# Fitting a nanobody to barrier-to-autointegration factor A

A protein surface that mixes greasy side chains, exposed backbone and charged groups poses an awkward chemical problem. A binder gains by covering the nonpolar parts, but it pays for every polar group it takes away from water without offering a new partner. Here that surface belongs to barrier-to-autointegration factor A, a small DNA-binding protein, and the binder is a nanobody.

Target sequence: MSSTSQKHRDFVAEPMGEKSVQCLAGIGEALGHRLEEKGFDKAYVVLGQFLVLKKDEELFKEWLKDICSANAKQSRDCYGCLKEWCDAFL

Starting nanobody: QVQLQESGGGLVQPGGSLRLSCAASGFTEDISIDYWVRQAPEKGLEWVSTINDDGDRIYYKDSVKGRFTVSRDNAKNTLYLQMNSLKPEDAAQYYCAKTIFKFGPDRPDLTPFLYRGQGTQVTVSS

This is the structural model for those sequences.
């Protein structure tokens, strides 16, 4: 049974502010460190990239796989988290 | 109102060089993240590079690493992309993009604003 994680619900419940990239659903310690090494240390930097890619699901998931070796589930979770946040706050 | 204007594109032979500029106007001292992206005909946008406000953290897509150099001149509000050893696969419309985060009028937290220029064409021909 698939369900939205607590991490996802916590993230989309409020504006992201200066939260760490590791607050995004699908982004744990390992992916978070890889993203931080590439300058994507805050959730809002990843949001910036998501917006630059016009919120396109395929482009964003492919970028995430390329930049930090995210797997399919991690990429889907992160995309879904950002998409829902944007729907609520933008 | 922030506006971005790219320039410096053109036609070069394989192995040639171009220097792109992205002039920003209306820029404030809010948090910002700058990007270079590109789009070939009938393809999606492709991330090329990212640079932070201070210019001390710069990252590149692997296929351009060692050939492209991003820099910025904050006094002139200008972002640069030096492209060397150009290949046919680098041909694309190049855009600079800037995400700026400001306090929203109704909230004390950061609200993202995306700006992207009109783009400048890079053509690589044999």
């Amino acid at each position: 049974m698939s369900s939205t994680s607590q991490k996802h619900r916590d993230f989309v419940a409020e504006p992201m502010g200066e939260k760490s990239v590791q607050c995004l659903a699908g982004i744990g310690e390992a992916l978070g460190h890889r993203l931080e090494e590439k300058g994507f240390d805050k959730a809002y930097v990843v949001l910036g990239q998501f917006l630059v890619l016009k919120k396109d699901e395929e482009l964003f998931k492919e970028w995430l796989k390329d930049i930090c070796s995210a797997n399919a589930k991690q990429s889907r979770d992160c995309y879904g988290c950002l998409k829902e946040w944007c729907d609520a706050f933008l | 109102q922030v506006q971005l204007q790219e320039s410096g594109g053109g036609l070069v032979q394989p192995g040639g060089s171009l220097r792109l500029s992205c002039a920003a106007s209306g820029f404030t001292e809010d948090i910002s993240i700058d990007y270079w992206v590109r789009q070939a005909p009938e393809k999606g946008l492709e991330w090329v590079s990212t640079i932070n406000d201070d210019g001390d953290r710069i990252y590149y897509k692997d296929s351009v690493k060692g050939r492209f150099t991003v820099s910025r001149d904050n006094a002139k509000n200008t972002l640069y992309l030096q492209m060397n050893s150009l290949k046919p696969e680098d041909a694309a419309q190049y855009y600079c993009a800037k995400t700026i985060f400001k306090f929203g009028p109704d909230r004390p937290d950061l609200t993202p604003f995306l700006y992207r220029g009109q783009g400048t064409q890079v053509t690589v021909s044999s």

All structures and binding effects described here are predicted by computation rather than measured in a laboratory. Residues are numbered sequentially along each chain, not by an antibody scheme. Each round mutates the current lead, the best design so far. At first this is the starting nanobody, which the model cannot place on the target with confidence.

## 1. What does leucine do at position 35?

Y35L, in the nanobody's CDR1 loop, is expected to reduce affinity. It trades an aromatic ring and its hydroxyl for a branched hydrocarbon. Neither version has a reliable pose, so contacts cannot explain the result.

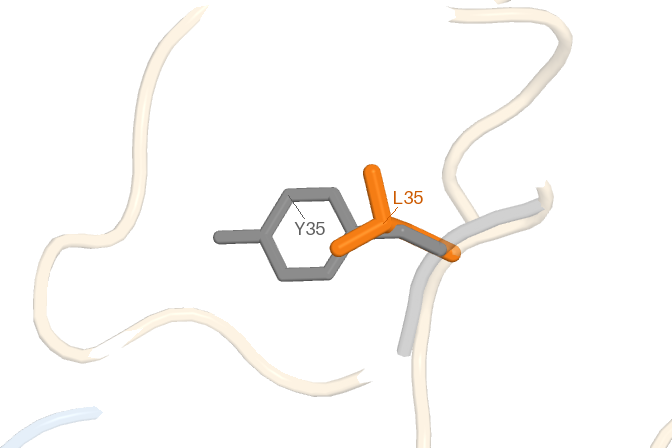
Y35L with the old binder laid onto the new pose, the old side chain gray and the new one orange; target residues, blue elsewhere, are too distant to be drawn. In every panel, a dashed line is a polar contact in that particular model; the discussion ignores those that don't recur across predictions.

## 2. How does phenylalanine at 35 pair with aspartate at 99?

Y35F with T99D is computed to be unfavorable. The first mutation removes a hydroxyl from CDR1, and the second puts a negative charge in CDR3. The placement remains uncertain, and the two effects cannot be separated.

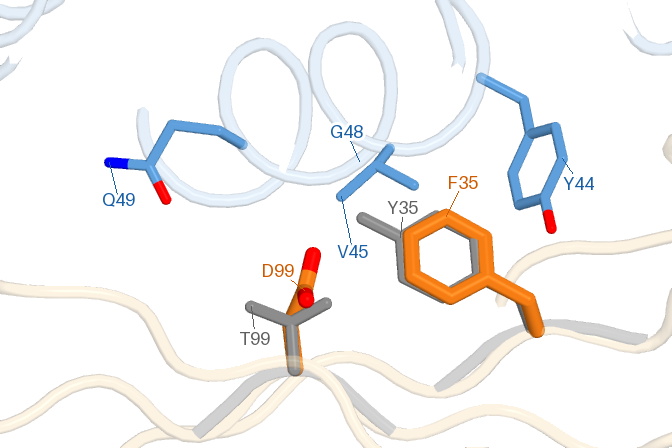
Y35F and T99D near target Tyr44, Val45, Gly48 and Gln49, with the old binder laid onto the new pose.

## 3. What about methionine at 35?

Y35M gives a poorer predicted binder. Methionine is flexible and nonpolar, but there is still no dependable pose in which to judge its fit. The starting nanobody remains the current lead.

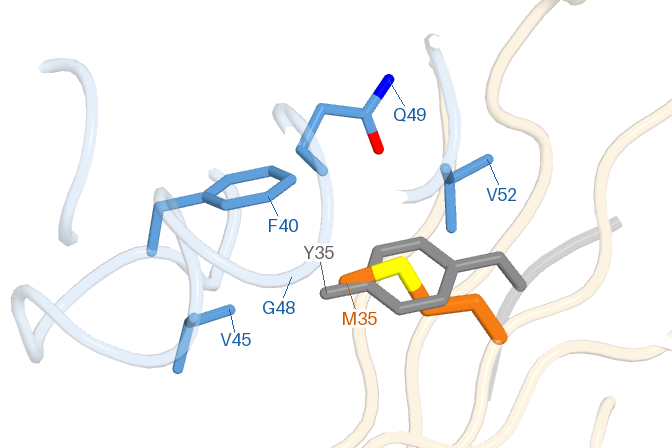
Y35M with target Phe40, Val45, Gly48, Gln49 and Val52.

## 4. What follows from removing a hydroxyl and a charge?

With T50I in CDR2 and D109N in CDR3, the nanobody is less likely to bind, by the model. Isoleucine makes position 50 nonpolar, while asparagine neutralizes position 109. The complex is too uncertain to suggest a cause, and neither mutation is kept.

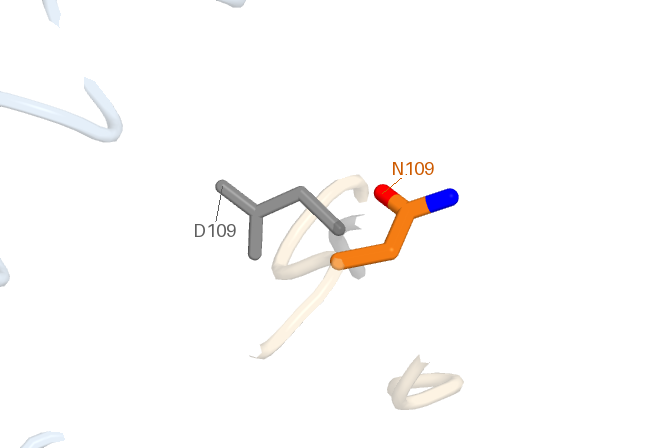
D109N with the old binder laid onto the new pose and no target residue near enough to draw.

## 5. What happens when CDR3 changes at 108 and 114?

P108T and L114I together are expected to enhance affinity greatly, and both enter the current lead. The nanobody now has a defined pose. Its Thr108 forms a backbone-to-backbone hydrogen bond with target Gly17, and its Ile114 rests against target Val52.

Replacing proline frees the backbone and restores an amide hydrogen, which may help the loop pair with the target. Isoleucine branches closer to the backbone than leucine and may sit better against the valine. Either mutation, or both, could account for the gain.

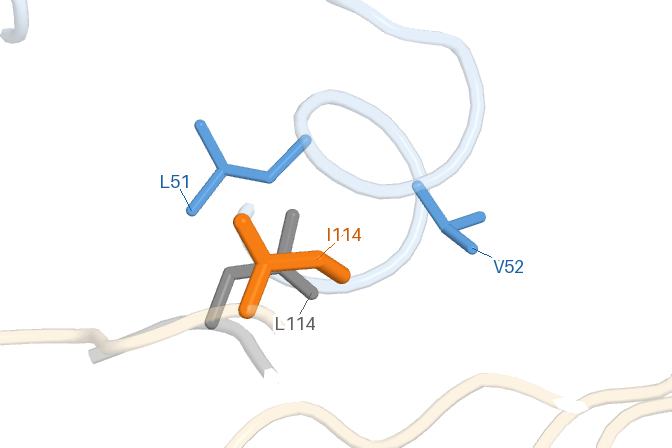
L114I beside target Leu51 and Val52.

## 6. How does histidine behave at 35?

Y35H is computed to be strongly unfavorable. In the current lead, Tyr35 hydrogen-bonds to the backbone of target Gly48 and lies against Gly48, Gln49 and Val52. Histidine keeps only the Val52 contact, and nanobody Thr50 also loses its packing with target Phe40. The smaller ring probably cannot reach as far as the tyrosine hydroxyl.

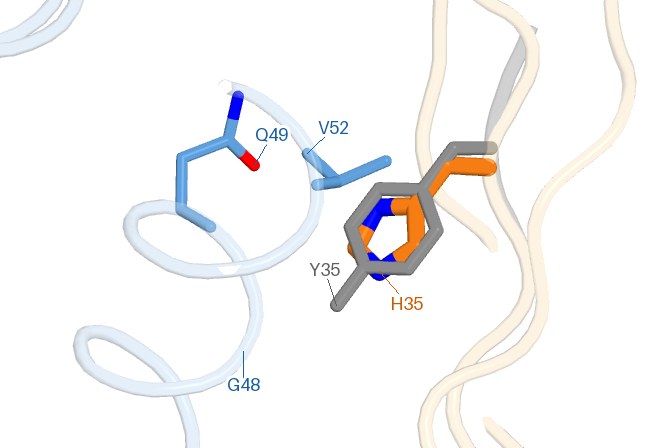
Y35H with target Gly48, Gln49 and Val52.

## 7. What does glutamine do at 112?

P112Q makes a far poorer predicted binder. Pro112, in CDR3, nestles against target Leu47, Leu51 and Leu90, whereas the variant cannot be placed reliably. A longer side chain ending in a polar amide is plausibly a poor match for this cluster of leucines.

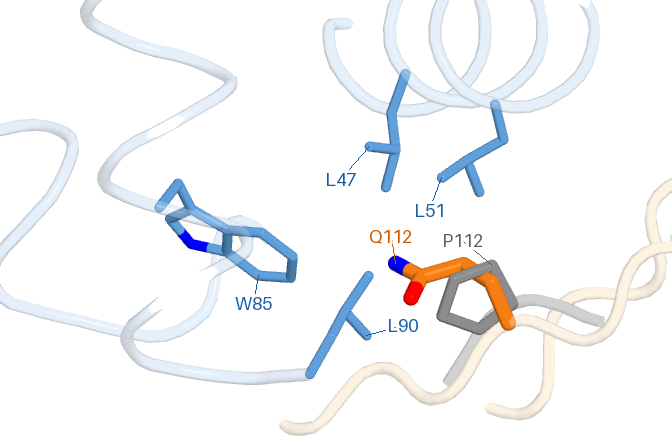
P112Q among target Leu47, Leu51, Trp85 and Leu90.

## 8. What if Arg57 becomes leucine?

R57L is expected to enhance affinity, and it is carried forward. In CDR2, Arg57 only grazes target Gly39 and Asp41, while Leu57 settles against Gly39 and Phe40. Elsewhere, nanobody Tyr59 gains a hydrogen bond to target Lys38, and nanobody Thr50 gives up its packing with Phe40.

The arginine seems to earn little from its charge, and leucine offers the aromatic ring a nonpolar neighbor. Removing a positive charge near the target's Lys38 may also help.

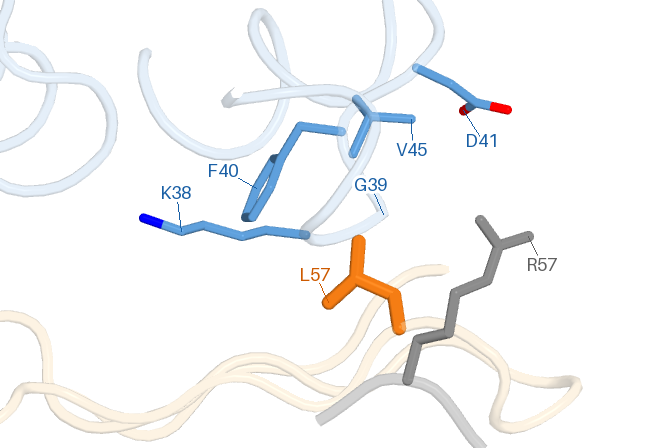
R57L with target Lys38, Gly39, Phe40, Asp41 and Val45.

## 9. How does glutamine compare with phenylalanine at 101?

F101Q is expected to reduce affinity sharply. Phe101 in CDR3 leans on target Tyr44, and with glutamine there the model no longer finds a trustworthy pose. The ring probably supplies a broad nonpolar face that an amide cannot replace.

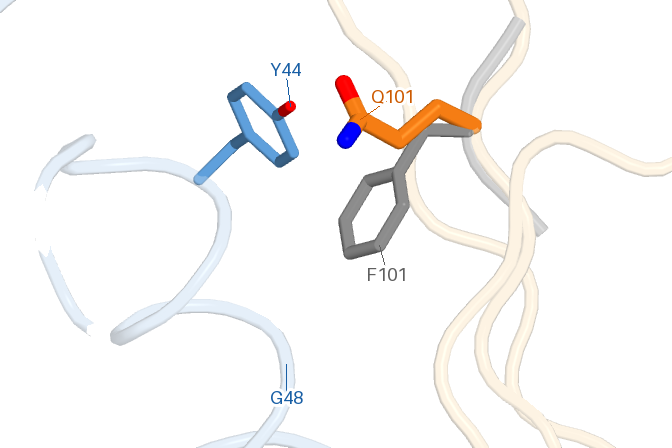
F101Q near target Tyr44 and Gly48, with the variant laid onto the earlier design's pose.

## 10. What about leucine at 101 with asparagine at 103?

F101L with F103N leaves the nanobody much less likely to bind, by the model. In the current lead both phenylalanines touch target Tyr44, and Phe103 also covers target Gly17 and Glu18. Without the rings, the pose becomes uncertain. This suggests that aromatic packing around Tyr44 matters, though it does not show which mutation costs more.

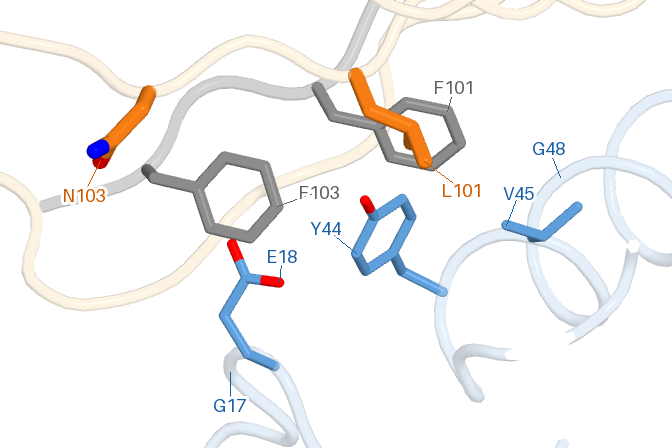
F101L and F103N with target Gly17, Glu18, Tyr44, Val45 and Gly48.

## 11. How do proline at 35 and leucine at 101 combine?

The pairing of Y35P and F101L is computed to be highly unfavorable. It removes both the tyrosine that bonds to target Gly48 and the ring that meets target Tyr44, and no reliable placement remains. Proline may also distort the backbone. F101L is again accompanied by another mutation, so its own effect is unknown.

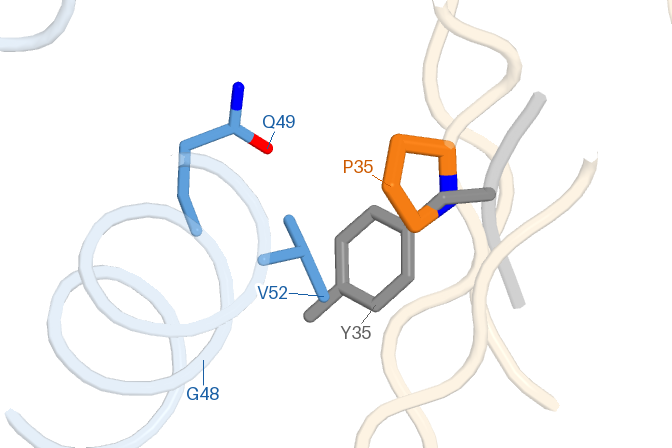
Y35P beside target Gly48, Gln49 and Val52.

## 12. What does methionine do at 112?

P112M yields a much poorer predicted binder. Like proline, methionine lies against target Leu47, Leu51 and Leu90, so the contacts do not explain the drop. Its extra length or flexibility may be costly here, even though it is nonpolar.

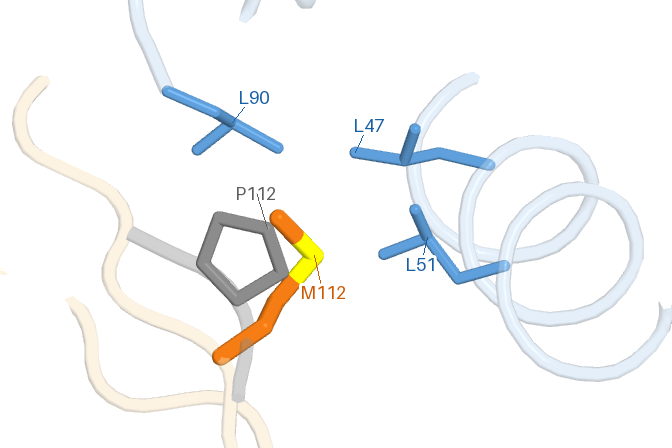
P112M with target Leu47, Leu51 and Leu90.

## 13. What if Ile114 becomes histidine?

I114H is expected to reduce affinity by a wide margin. Both side chains contact target Leu51 and Val52, but the interface changes elsewhere. Nanobody Thr108 loses its backbone hydrogen bond with target Gly17, and nanobody Arg116 loses its bond to the backbone of target Val52. A flat, polar ring on this aliphatic patch may shift the way CDR3 sits.

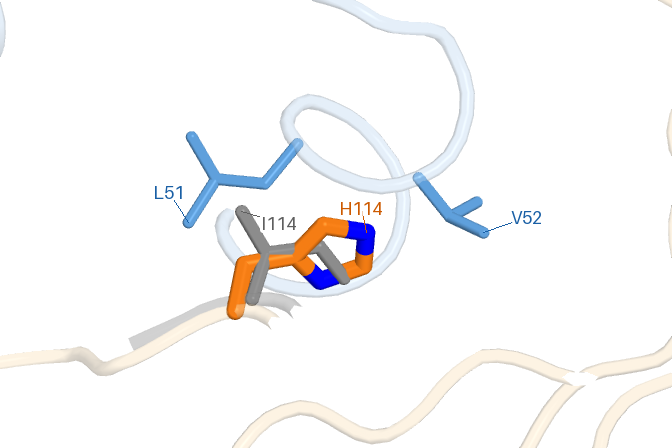
I114H next to target Leu51 and Val52.

## 14. How does valine compare with threonine at 99?

T99V is computed to be favorable, and it joins the current lead. Thr99 only brushes target Gly48, while Val99 lightly touches both Gly48 and Leu51. Valine has nearly the same shape, with a methyl in place of the hydroxyl. Since the contacts change so little, the benefit may come from removing a polar group from mostly nonpolar surroundings.

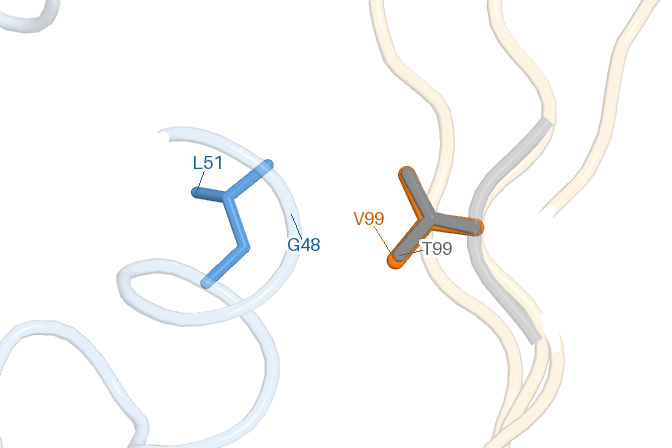
T99V with target Gly48 and Leu51.

## 15. What comes of aspartate at 108 and alanine at 112?

T108D with P112A leaves predicted affinity about the same, and the current lead stands. Asp108 skims target Pro15, Met16 and Gly17 without the backbone hydrogen bond, and Ala112 only just reaches target Leu47, Leu51 and Leu90. Meanwhile, nanobody Arg116 no longer sits close to the like charge of target Lys54.

Relief of that repulsion might offset the lighter contacts. At least in this pairing, position 112 accepts a small side chain, which hints that size counts against glutamine and methionine.

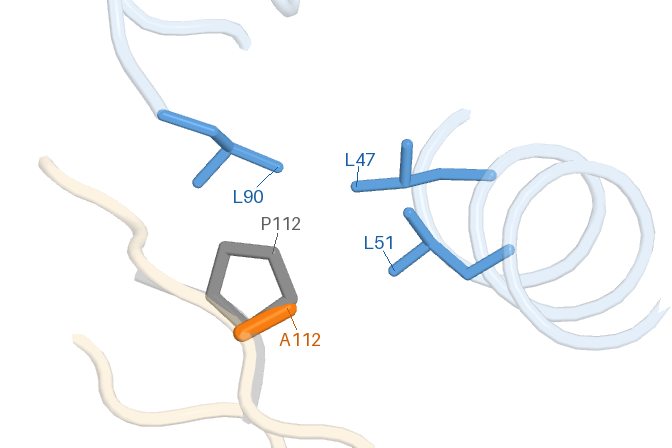
P112A with target Leu47, Leu51 and Leu90.

## 16. What does glutamine do at 35?

By the model, the Y35Q variant is far less likely to bind. Glutamine still touches target Val52 and forms a hydrogen bond to Gln49, but it lacks tyrosine's bond to the Gly48 backbone and its packing across Gly48 and Gln49. Nanobody Pro112 also loses its packing with target Leu47. A different hydrogen bond apparently cannot make up for the ring and its hydroxyl.

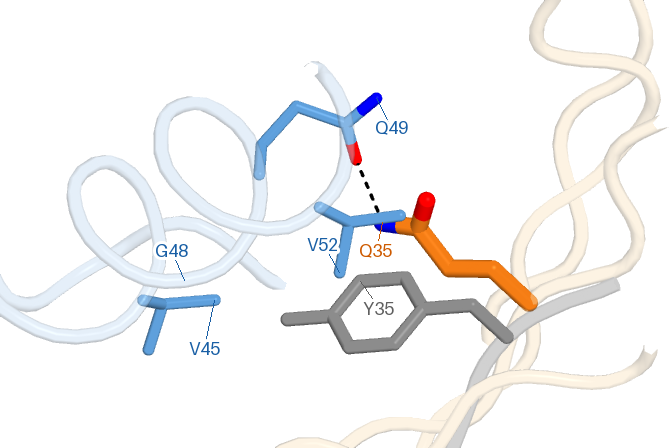
Y35Q with target Val45, Gly48, Gln49 and Val52.

## 17. How does tyrosine behave at 110?

L110Y is computed to be unfavorable. Leu110 sits against target Met16 and Tyr44, and tyrosine extends that reach to Gly17 and Leu47. Nanobody Tyr59 and Asp109 also gain packing with target Phe40 and Pro15, respectively.

In exchange, target Gly17 loses its packing with nanobody Phe103 and its hydrogen bond with Thr108, and target Leu47 loses its packing with nanobody Pro112. The larger ring seems to win its contacts by displacing its CDR3 neighbors.

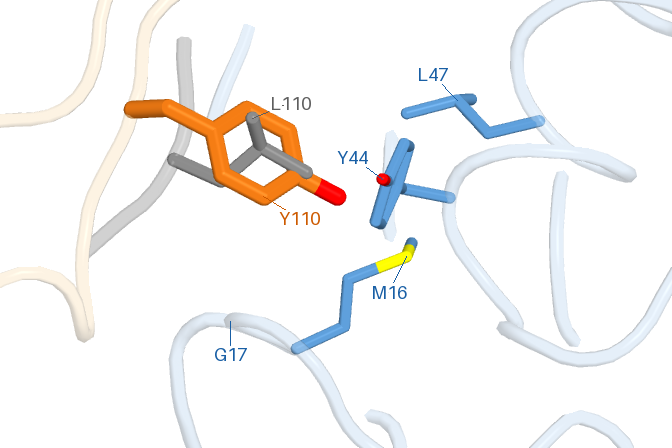
L110Y among target Met16, Gly17, Tyr44 and Leu47.

## 18. What if Thr108 becomes lysine?

T108K is computed to be roughly neutral and is not adopted. Lys108 keeps the backbone hydrogen bond with target Gly17, and nanobody Arg107 gains packing against target Glu18. A bond between backbones need not depend on the side chain, which may explain the tolerance.

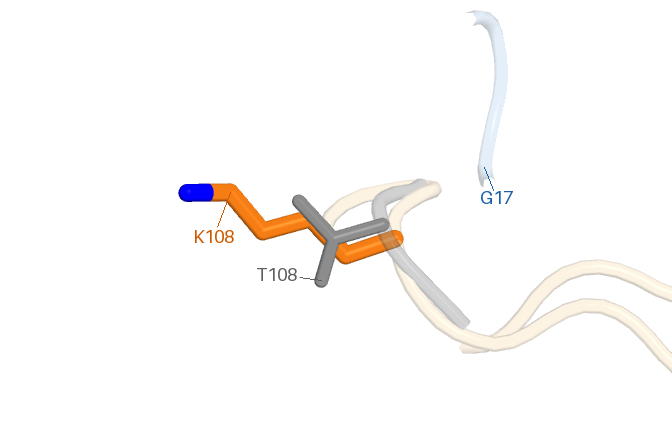
T108K beside target Gly17.

## The resulting design

The best design overall comes from round 14 and carries R57L, T99V, P108T and L114I. It is a far better predicted binder than the starting nanobody, and its interface is modelled with confidence.

Final sequence: QVQLQESGGGLVQPGGSLRLSCAASGFTEDISIDYWVRQAPEKGLEWVSTINDDGDLIYYKDSVKGRFTVSRDNAKNTLYLQMNSLKPEDAAQYYCAKVIFKFGPDRTDLTPFIYRGQGTQVTVSS

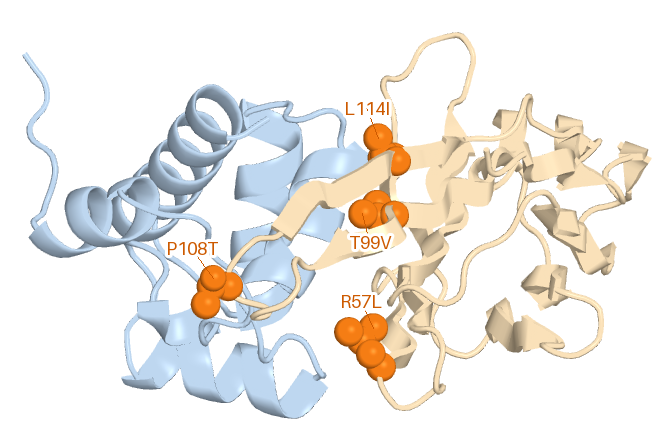
The whole final complex, with the target pale blue, the nanobody pale orange and the side chains that differ from the start as orange spheres.

## What this target wants from a binder

The predictions favor a closely fitted, mostly nonpolar cover for the target helix running from Tyr44 to Leu53. Gly48, with no side chain, leaves room for a ring to approach the backbone, and nanobody Tyr35 both packs and hydrogen-bonds there. Every variant that replaces this tyrosine is a poorer predicted binder. Around target Tyr44, the model favors keeping the nanobody's Phe101, Phe103 and Leu110.

Compact nonpolar residues suit the target's Leu47, Leu51, Val52 and Leu90. The predictions favor valine at nanobody position 99, isoleucine at 114 and proline at 112, where alanine is tolerated alongside T108D. Leucine is also preferred to arginine at 57, beside target Phe40. The nanobody framework extends the cover, with Leu45 against target Leu53 and Leu59, and Trp47 against target Trp63, though no round tests these positions.

There is more room for polar groups along the target loop from Pro15 to Glu18. Nanobody Arg107 forms a salt bridge with Glu18, and either threonine or lysine at 108 can pair with the Gly17 backbone. The predictions argue against polar replacements at 101 and 114, long side chains at 112 and a bulky ring at 110, where added contacts appear to come at the expense of the neighbors' fit.